Tuning side chains in a minibinder against an Actinomycetes protein

The target is an unannotated protein, or possibly one domain of it, from an Actinomycetes bacterium: MNFWYAGCAPCRVEMPELVELQDLFLPEGVQFIGVNVRDTAETSLAFARKIGMNFPSVMDAKTGSVVLGFTGVVTPQAVPTTLVIDSEGNVSARVLGRIDKGILKALIETAIKEKP

The starting design is a 76-residue minibinder: QIVEVFRPRDLEARARMLEILFLIVRESARENGVDERALEEIYRRARENGSREALREAFKEMIRLLVEVYERALAQ

Computed backbone of the complex, before any changes:
Amino acid sequence: MNFWYAGCAPCRVEMPELVELQDLFLPEGVQFIGVNVRDTAETSLAFARKIGMNFPSVMDAKTGSVVLGFTGVVTPQAVPTTLVIDSEGNVSARVLGRIDKGILKALIETAIKEKP
Amino acid sequence: QIVEVFRPRDLEARARMLEILFLIVRESARENGVDERALEEIYRRARENGSREALREAFKEMIRLLVEVYERALAQ
């Protein structure tokens, strides 16, 4: 899960690498999910079309329900934040700030490998 | 960049993640005017069964539905 919004410069910088990683891991059964913490649905979709985002985003700006569900793990001020979630529903890793493609790739591979 | 790695120990995390995924997909369906009945059925079946395998299957189905809702939104 990637917490982001369109006006976030580090979010925009990392997004091409997230797109590449989604393509890489789709055959492994990994789905990236974006959580847009500030924008309207229209702004989020316009951004997704412009940059070719290949994974879904949900809007959390109005309710904050997703951020609330991750209380103690995610704050809306710490954007971007990326969570690696295993097949059991556990958060296996958290990246605060812009991702590094190689590090995030390794974190995802570890989560896949550590399945019970 | 700060990286934190966790070891999963919380068996109840599956139930919490099921609720979070339900909220994610429901919010997306409502924003895009998509019928919520399929989502509600997936959630109901998973809650009634509660087994590890039923919850994993529900995660897959909810994620697939989220992707379908998103693809319809892009097509508009």
């Amino acid at each position: 899960m990637n917490f982001w919004y369109a006006g976030c410069a580090p979010c925009r910088v990392e997004m091409p690498e997230l797109v590449e990683l989604q393509d890489l891991f789709l055959p492994e059964g990994v789905q990236f999910i974006g959580v847009n913490v500030r924008d309207t649905a229209e702004t989020s979709l316009a951004f997704a079309r412009k940059i070719g985002m290949n994974f879904p985003s949900v809007m959390d700006a109005k309710t904050g329900s997703v951020v609330l569900g991750f209380t103690g793990v995610v704050t809306p001020q710490a954007v971007p934040t990326t969570l690696v979630i295993d097949s059991e529903g556990n958060v296996s890793a958290r990246v605060l700030g812009r991702i590094d493609k190689g590090i995030l790739k390794a974190l995802i591979e570890t989560a896949i490998k550590e399945k019970p | 960049q700060i990286v934190e790695v966790f070891r999963p120990r919380d068996l109840e995390a599956r139930a919490r993640m099921l609720e979070i995924l339900f909220l994610i997909v429901r919010e997306s369906a409502r924003e895009n005017g998509v019928d919520e009945r399929a989502l509600e059925e997936i959630y109901r079946r998973a809650r009634e069964n509660g087994s590890r395998e039923a919850l994993r299957e529900a995660f897959k189905e909810m994620i697939r539905l989220l992707v379908e809702v998103y693809e319809r939104a892009l097509a508009q």

The binder's opening strand pairs with target strand S92 to L96. Its first helix lies across target V58, V66, G69 and F70, while its third runs from the loop around target E88 toward P56 and R49. All complexes here are modeled, so every structure and binding outcome is a prediction rather than a measurement. Each trial is compared with the baseline, the best design so far, and swaps always name binder residues.

The first trial, F6L, scores level with the baseline and is not kept. In the binder's strand, phenylalanine lies against target V91, S92, A93 and R94. The smaller leucine covers only V91 and S92, but preserves the backbone hydrogen bond to S92.

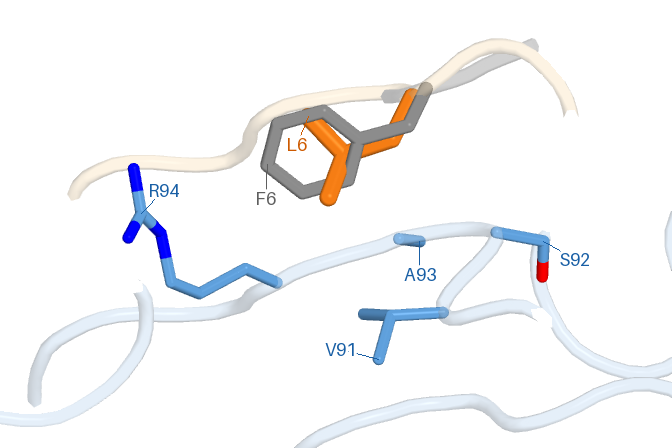
F6L beside target V91 to R94, with the old side chain gray, the new one orange and target residues blue. Here and below, any dashes link polar atoms that lie close in one sampled model; the description keeps to bonds found in a majority of the models.

Y70W, in the third helix, is predicted to stabilize the complex and joins the baseline. Tyrosine rests on F55 and P56 of a target loop. Tryptophan holds these and extends to M53 and N54, so its broader ring probably helps by covering more of the loop.

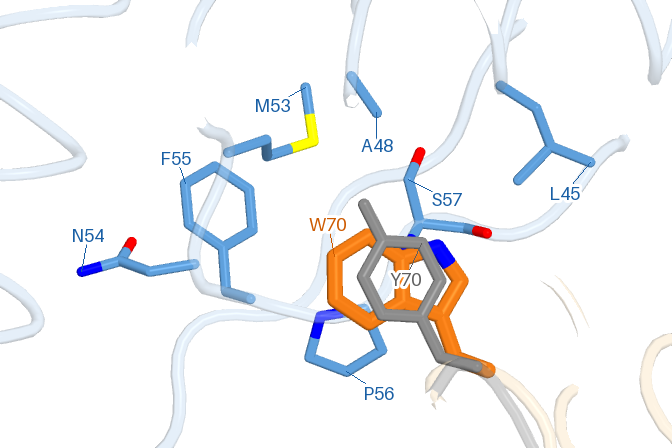
Y70W with target M53 to S57, L45 and A48.

E4D scores above the baseline and is carried forward. Both acids pair with target R94 through a backbone hydrogen bond and a salt bridge. The shorter aspartate also nestles against that arginine, suggesting a closer fit. Elsewhere, binder E31 gains a hydrogen bond to the backbone of target M59.

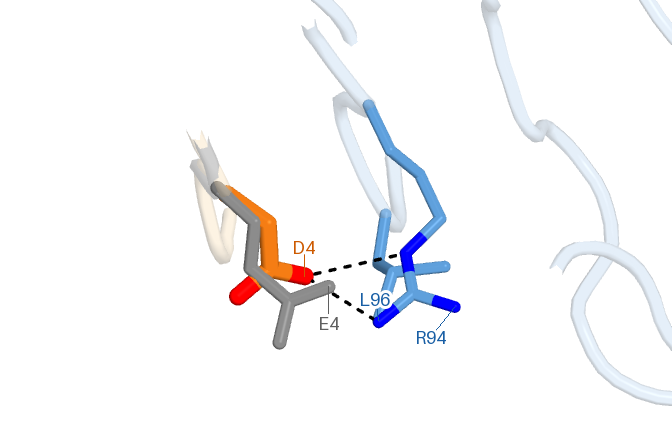
E4D with target R94 and L96.

L74S, near the binder's C-terminus, is predicted to destabilize the complex. Leucine takes part in a backbone hydrogen bond with target R49, whereas serine has no lasting contact. Binder A73 also comes off target L45, so the helix end may be less well seated.

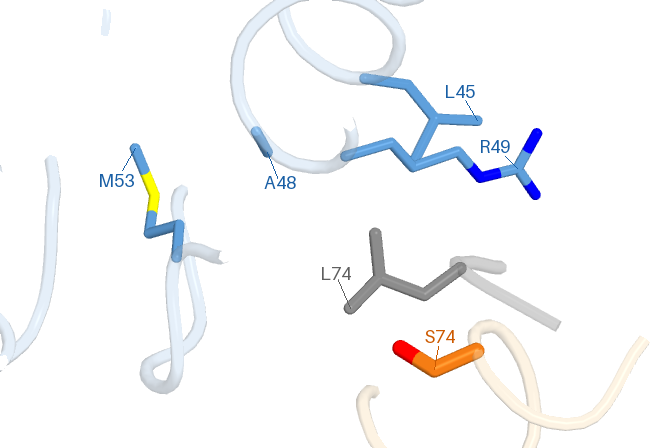
L74S with target L45, A48, R49 and M53.

With D4L, the design scores below the baseline. The backbone still pairs with target R94, but the salt bridge and side-chain packing disappear. Leucine cannot complement a positive charge, which likely accounts for the decline.

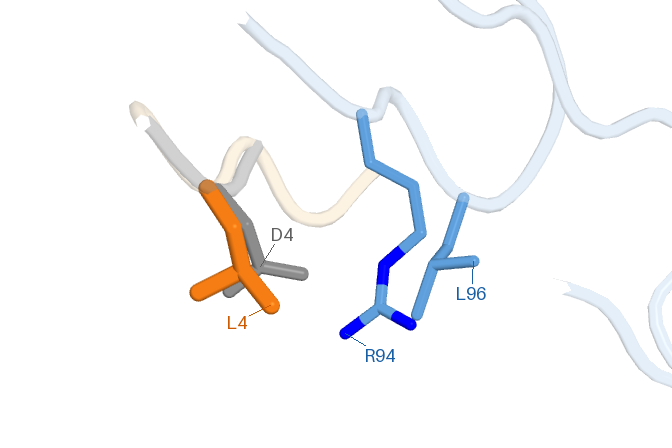
D4L with target R94 and L96.

L66N is predicted to destabilize the complex severely. Leucine on the third helix sits against target I33 and P56, and with asparagine the model finds no reliable binding arrangement. The new contacts therefore cannot be read, but a polar amide is plausibly a poor match for this nonpolar patch.

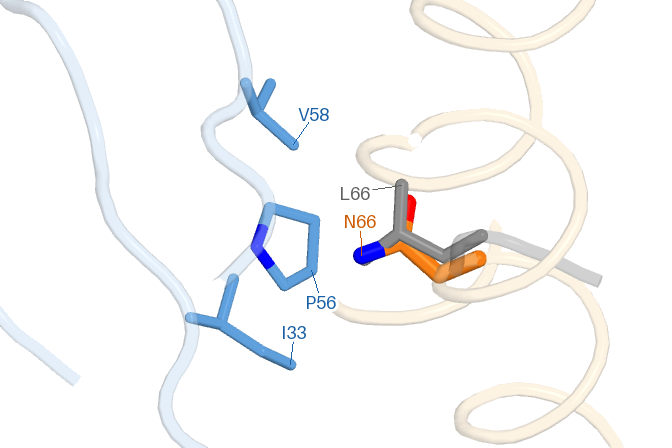
L66N with target I33, P56 and V58.

E31Y, in the first helix, scores below the baseline. Glutamate touches target M59 and hydrogen-bonds to its backbone. Tyrosine leans on target A41 instead, and binder E27 loses touch with target V58. The bulky ring seems to offer too little in exchange.

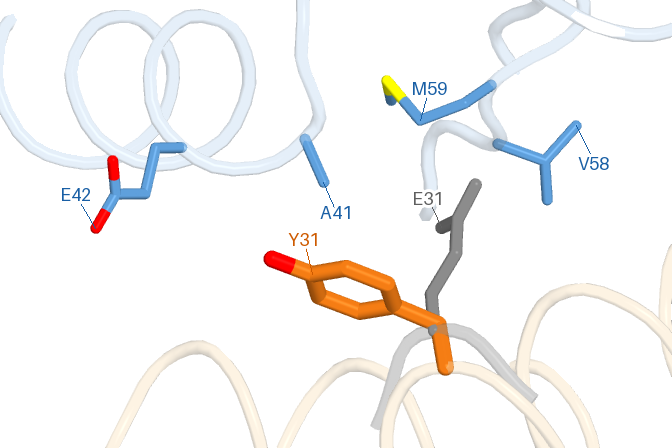
E31Y with target A41, E42, V58 and M59.

The prediction for I20V is a less stable complex. Either side chain meets G69 and F70 on a target helix, but farther along the binder's first helix, E27 and E31 lose their hold on target V58 and the M59 backbone. Valine, one carbon smaller, may support this helix less well.

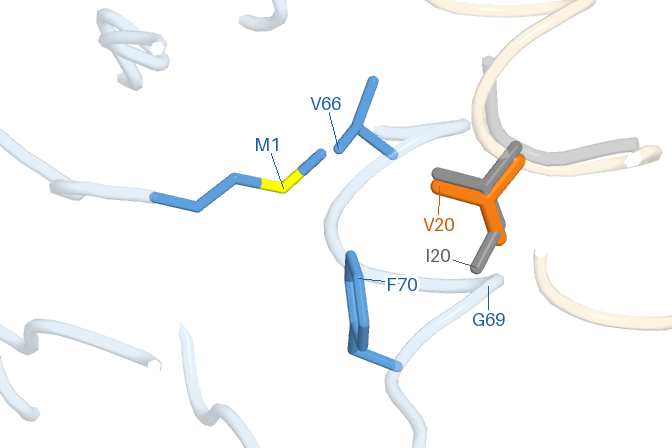
I20V with target M1, V66, G69 and F70.

L74R leaves predicted stability essentially unchanged and is not adopted. Like serine, arginine forms no persistent contact and gives up the hydrogen bond to target R49, so that loss alone cannot explain the serine result. Binder A73 stays on target L45 this time, perhaps because arginine favors a helix more than serine does.

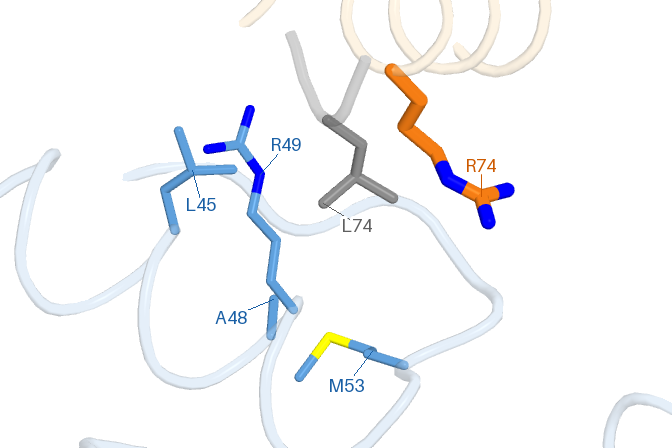
L74R with target L45, A48, R49 and M53.

I24T scores below the baseline. From the first helix, isoleucine spans target M1, V58 and V66, while threonine reaches only V58. A smaller, partly polar side chain probably leaves this hydrophobic surface underfilled.

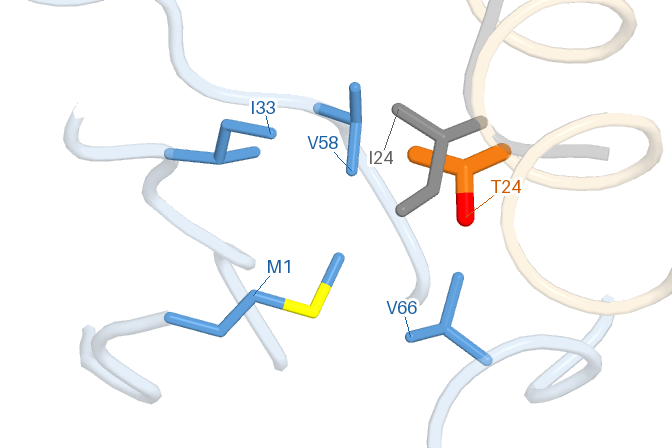
I24T with target M1, I33, V58 and V66.

For I20E, the modeled complex is far less stable. Glutamate still lies on target G69 and F70, but places a charge there with no salt bridge to offset the likely cost of shedding water. Together with the valine result, this suggests that position 20 needs both bulk and nonpolar character.

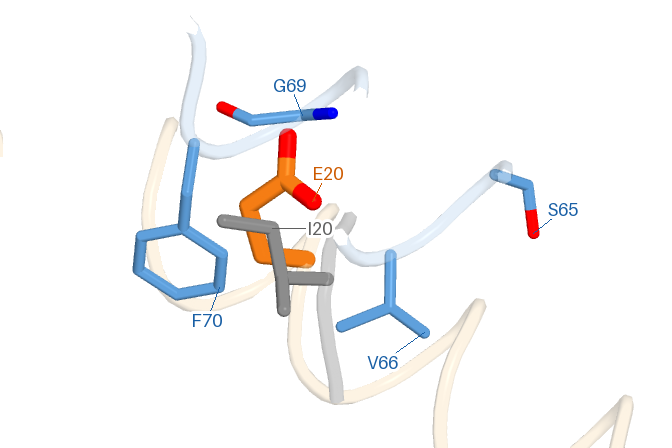
I20E with target S65, V66, G69 and F70.

I2Q scores about the same as the baseline, which stays as it is. In the binder's strand, glutamine reproduces both isoleucine's packing on target L96 and its backbone hydrogen bond to that residue. Strand pairing may matter more here than side-chain identity.

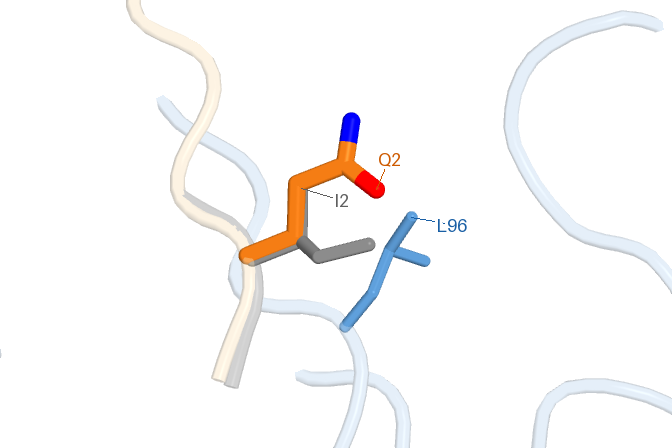
I2Q with target L96.

R56Q, in the third helix, is predicted to stabilize the complex and is retained. Arginine only grazes target S87 and E88, whereas glutamine hydrogen-bonds to the S87 backbone and to E88. The shorter amide appears better placed for this loop. The gain comes even though binder E31 loses its hydrogen bond to target M59.

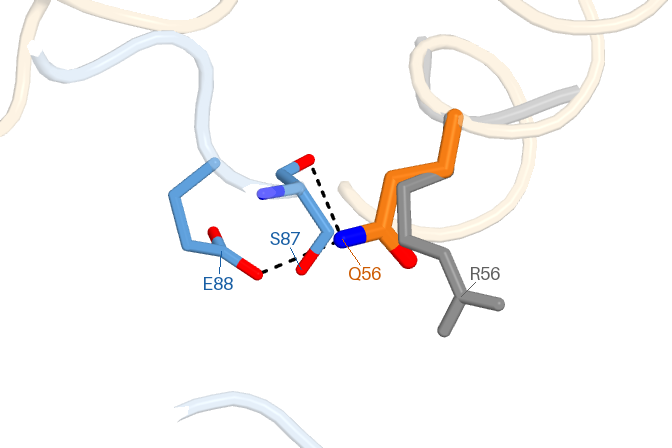
R56Q with target S87 and E88.

F6L, tried again on the current baseline, scores below it. Leucine keeps the backbone bond to target S92 but now packs only against V91, and binder Q1 leaves target V95. Reduced coverage may be the cause, although the earlier tie shows that the cost depends on the surrounding design.

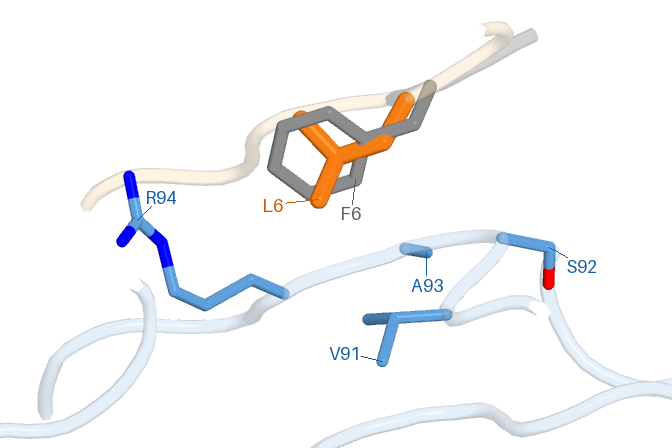
F6L with target V91, S92, A93 and R94.

E27I scores above the baseline and becomes part of it. Both residues touch target V58 from the first helix, but isoleucine offers that valine a nonpolar partner in place of a charged one. Binder L23 also settles onto target S65 and V66, and the extended packing may contribute.

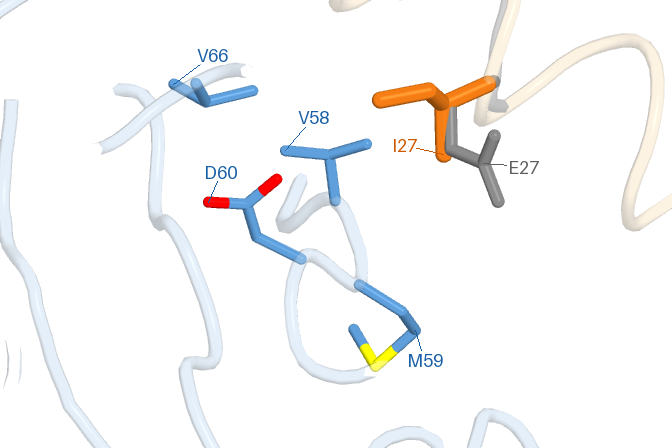
E27I with target V58, M59, D60 and V66.

A13E, early in the first helix, is predicted to destabilize the complex. Glutamate touches target N90 as alanine does, but binder P8 leaves N90 and binder R14 loses its backbone hydrogen bond to target E88. A new bond from binder R16 to the target G69 backbone does not make up the difference. The larger, charged residue may crowd this acidic loop.

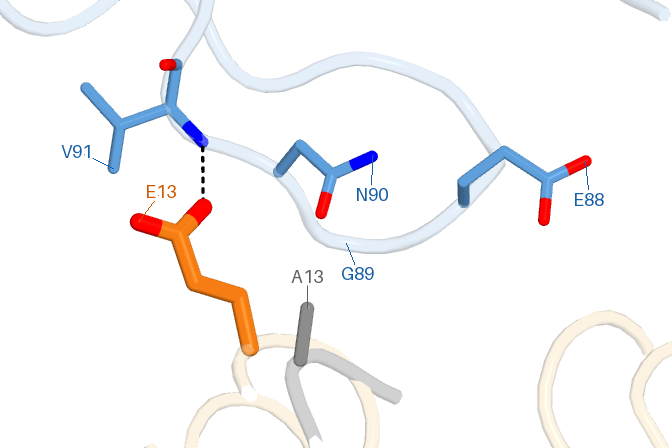
A13E with target E88, G89, N90 and V91.

L23Y scores below the baseline. Leucine lies against S65 and V66 on the target helix, while tyrosine makes no sustained contact. Its rigid ring presumably cannot fit the same way.

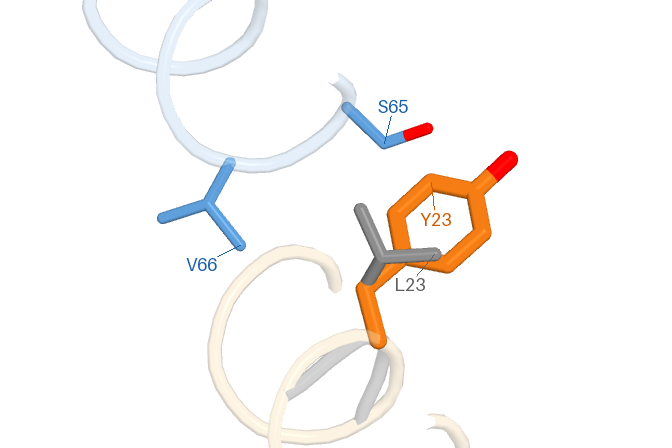
L23Y with target S65 and V66.

Together, V3I/M17W/I63L are predicted to stabilize the complex, and all are kept. In the strand, I3 retains target V95 and trades L107 for I103. In the first helix, W17 retains target I85 and G89 and trades F70 for M1. In the third, L63 adds target I33 to the existing Q31 contact. Better hydrophobic fit is a reasonable explanation, but no single swap can be credited.

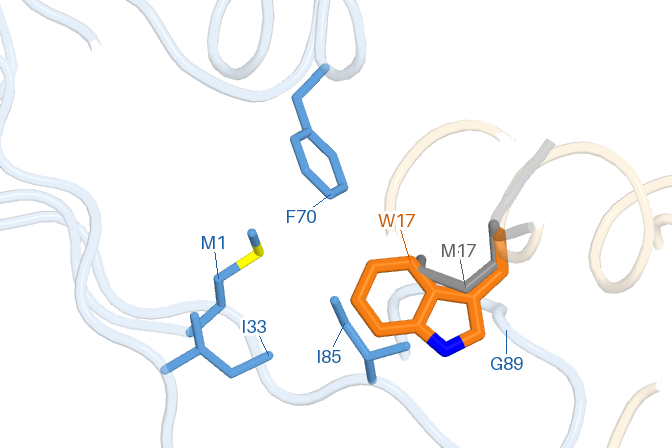
M17W with target M1, I33, F70, I85 and G89.

The best design overall carries V3I/E4D/M17W/E27I/R56Q/I63L/Y70W. It scores far above the starting design, and its interface is modeled with confidence.

Its sequence is: QIIDVFRPRDLEARARWLEILFLIVRISARENGVDERALEEIYRRARENGSREALQEAFKEMLRLLVEVWERALAQ

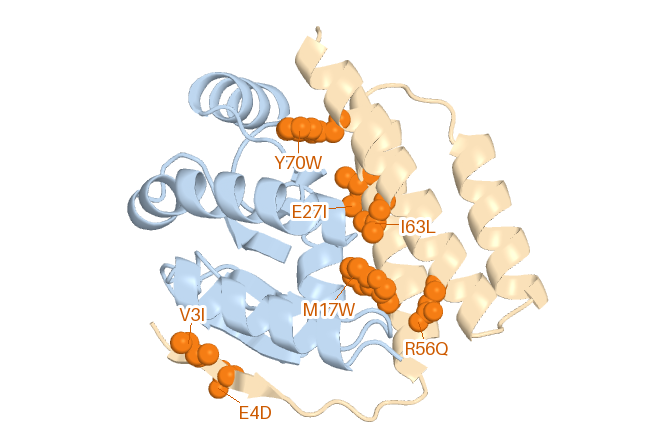
The final complex, with the target pale blue, the binder pale orange and side chains that differ from the start as orange spheres.

Against this target, the predictions favor a hydrophobic binding face with well-placed polar partners. Binder I20 on target G69 and F70, and binder L66 on target I33 and P56, show the largest penalties for a charged or polar replacement. Leucine at binder position 23 and isoleucine at 24 and 27 suit the surface around target V58 and V66. Tryptophan at binder position 70 is favored for covering the target loop from M53 to P56.

Along the paired strand, the models favor aspartate at binder position 4 facing target R94, with phenylalanine the safer choice at 6. Near target S87 and E88, they prefer a hydrogen-bonding glutamine at binder position 56 and a small alanine at 13. Binder position 2 tolerates glutamine, and 74 accepts arginine but not serine. The predictions argue against shrinking binder I20 or I24, replacing the acid at 4 with leucine, or putting tyrosine at 23 or 31.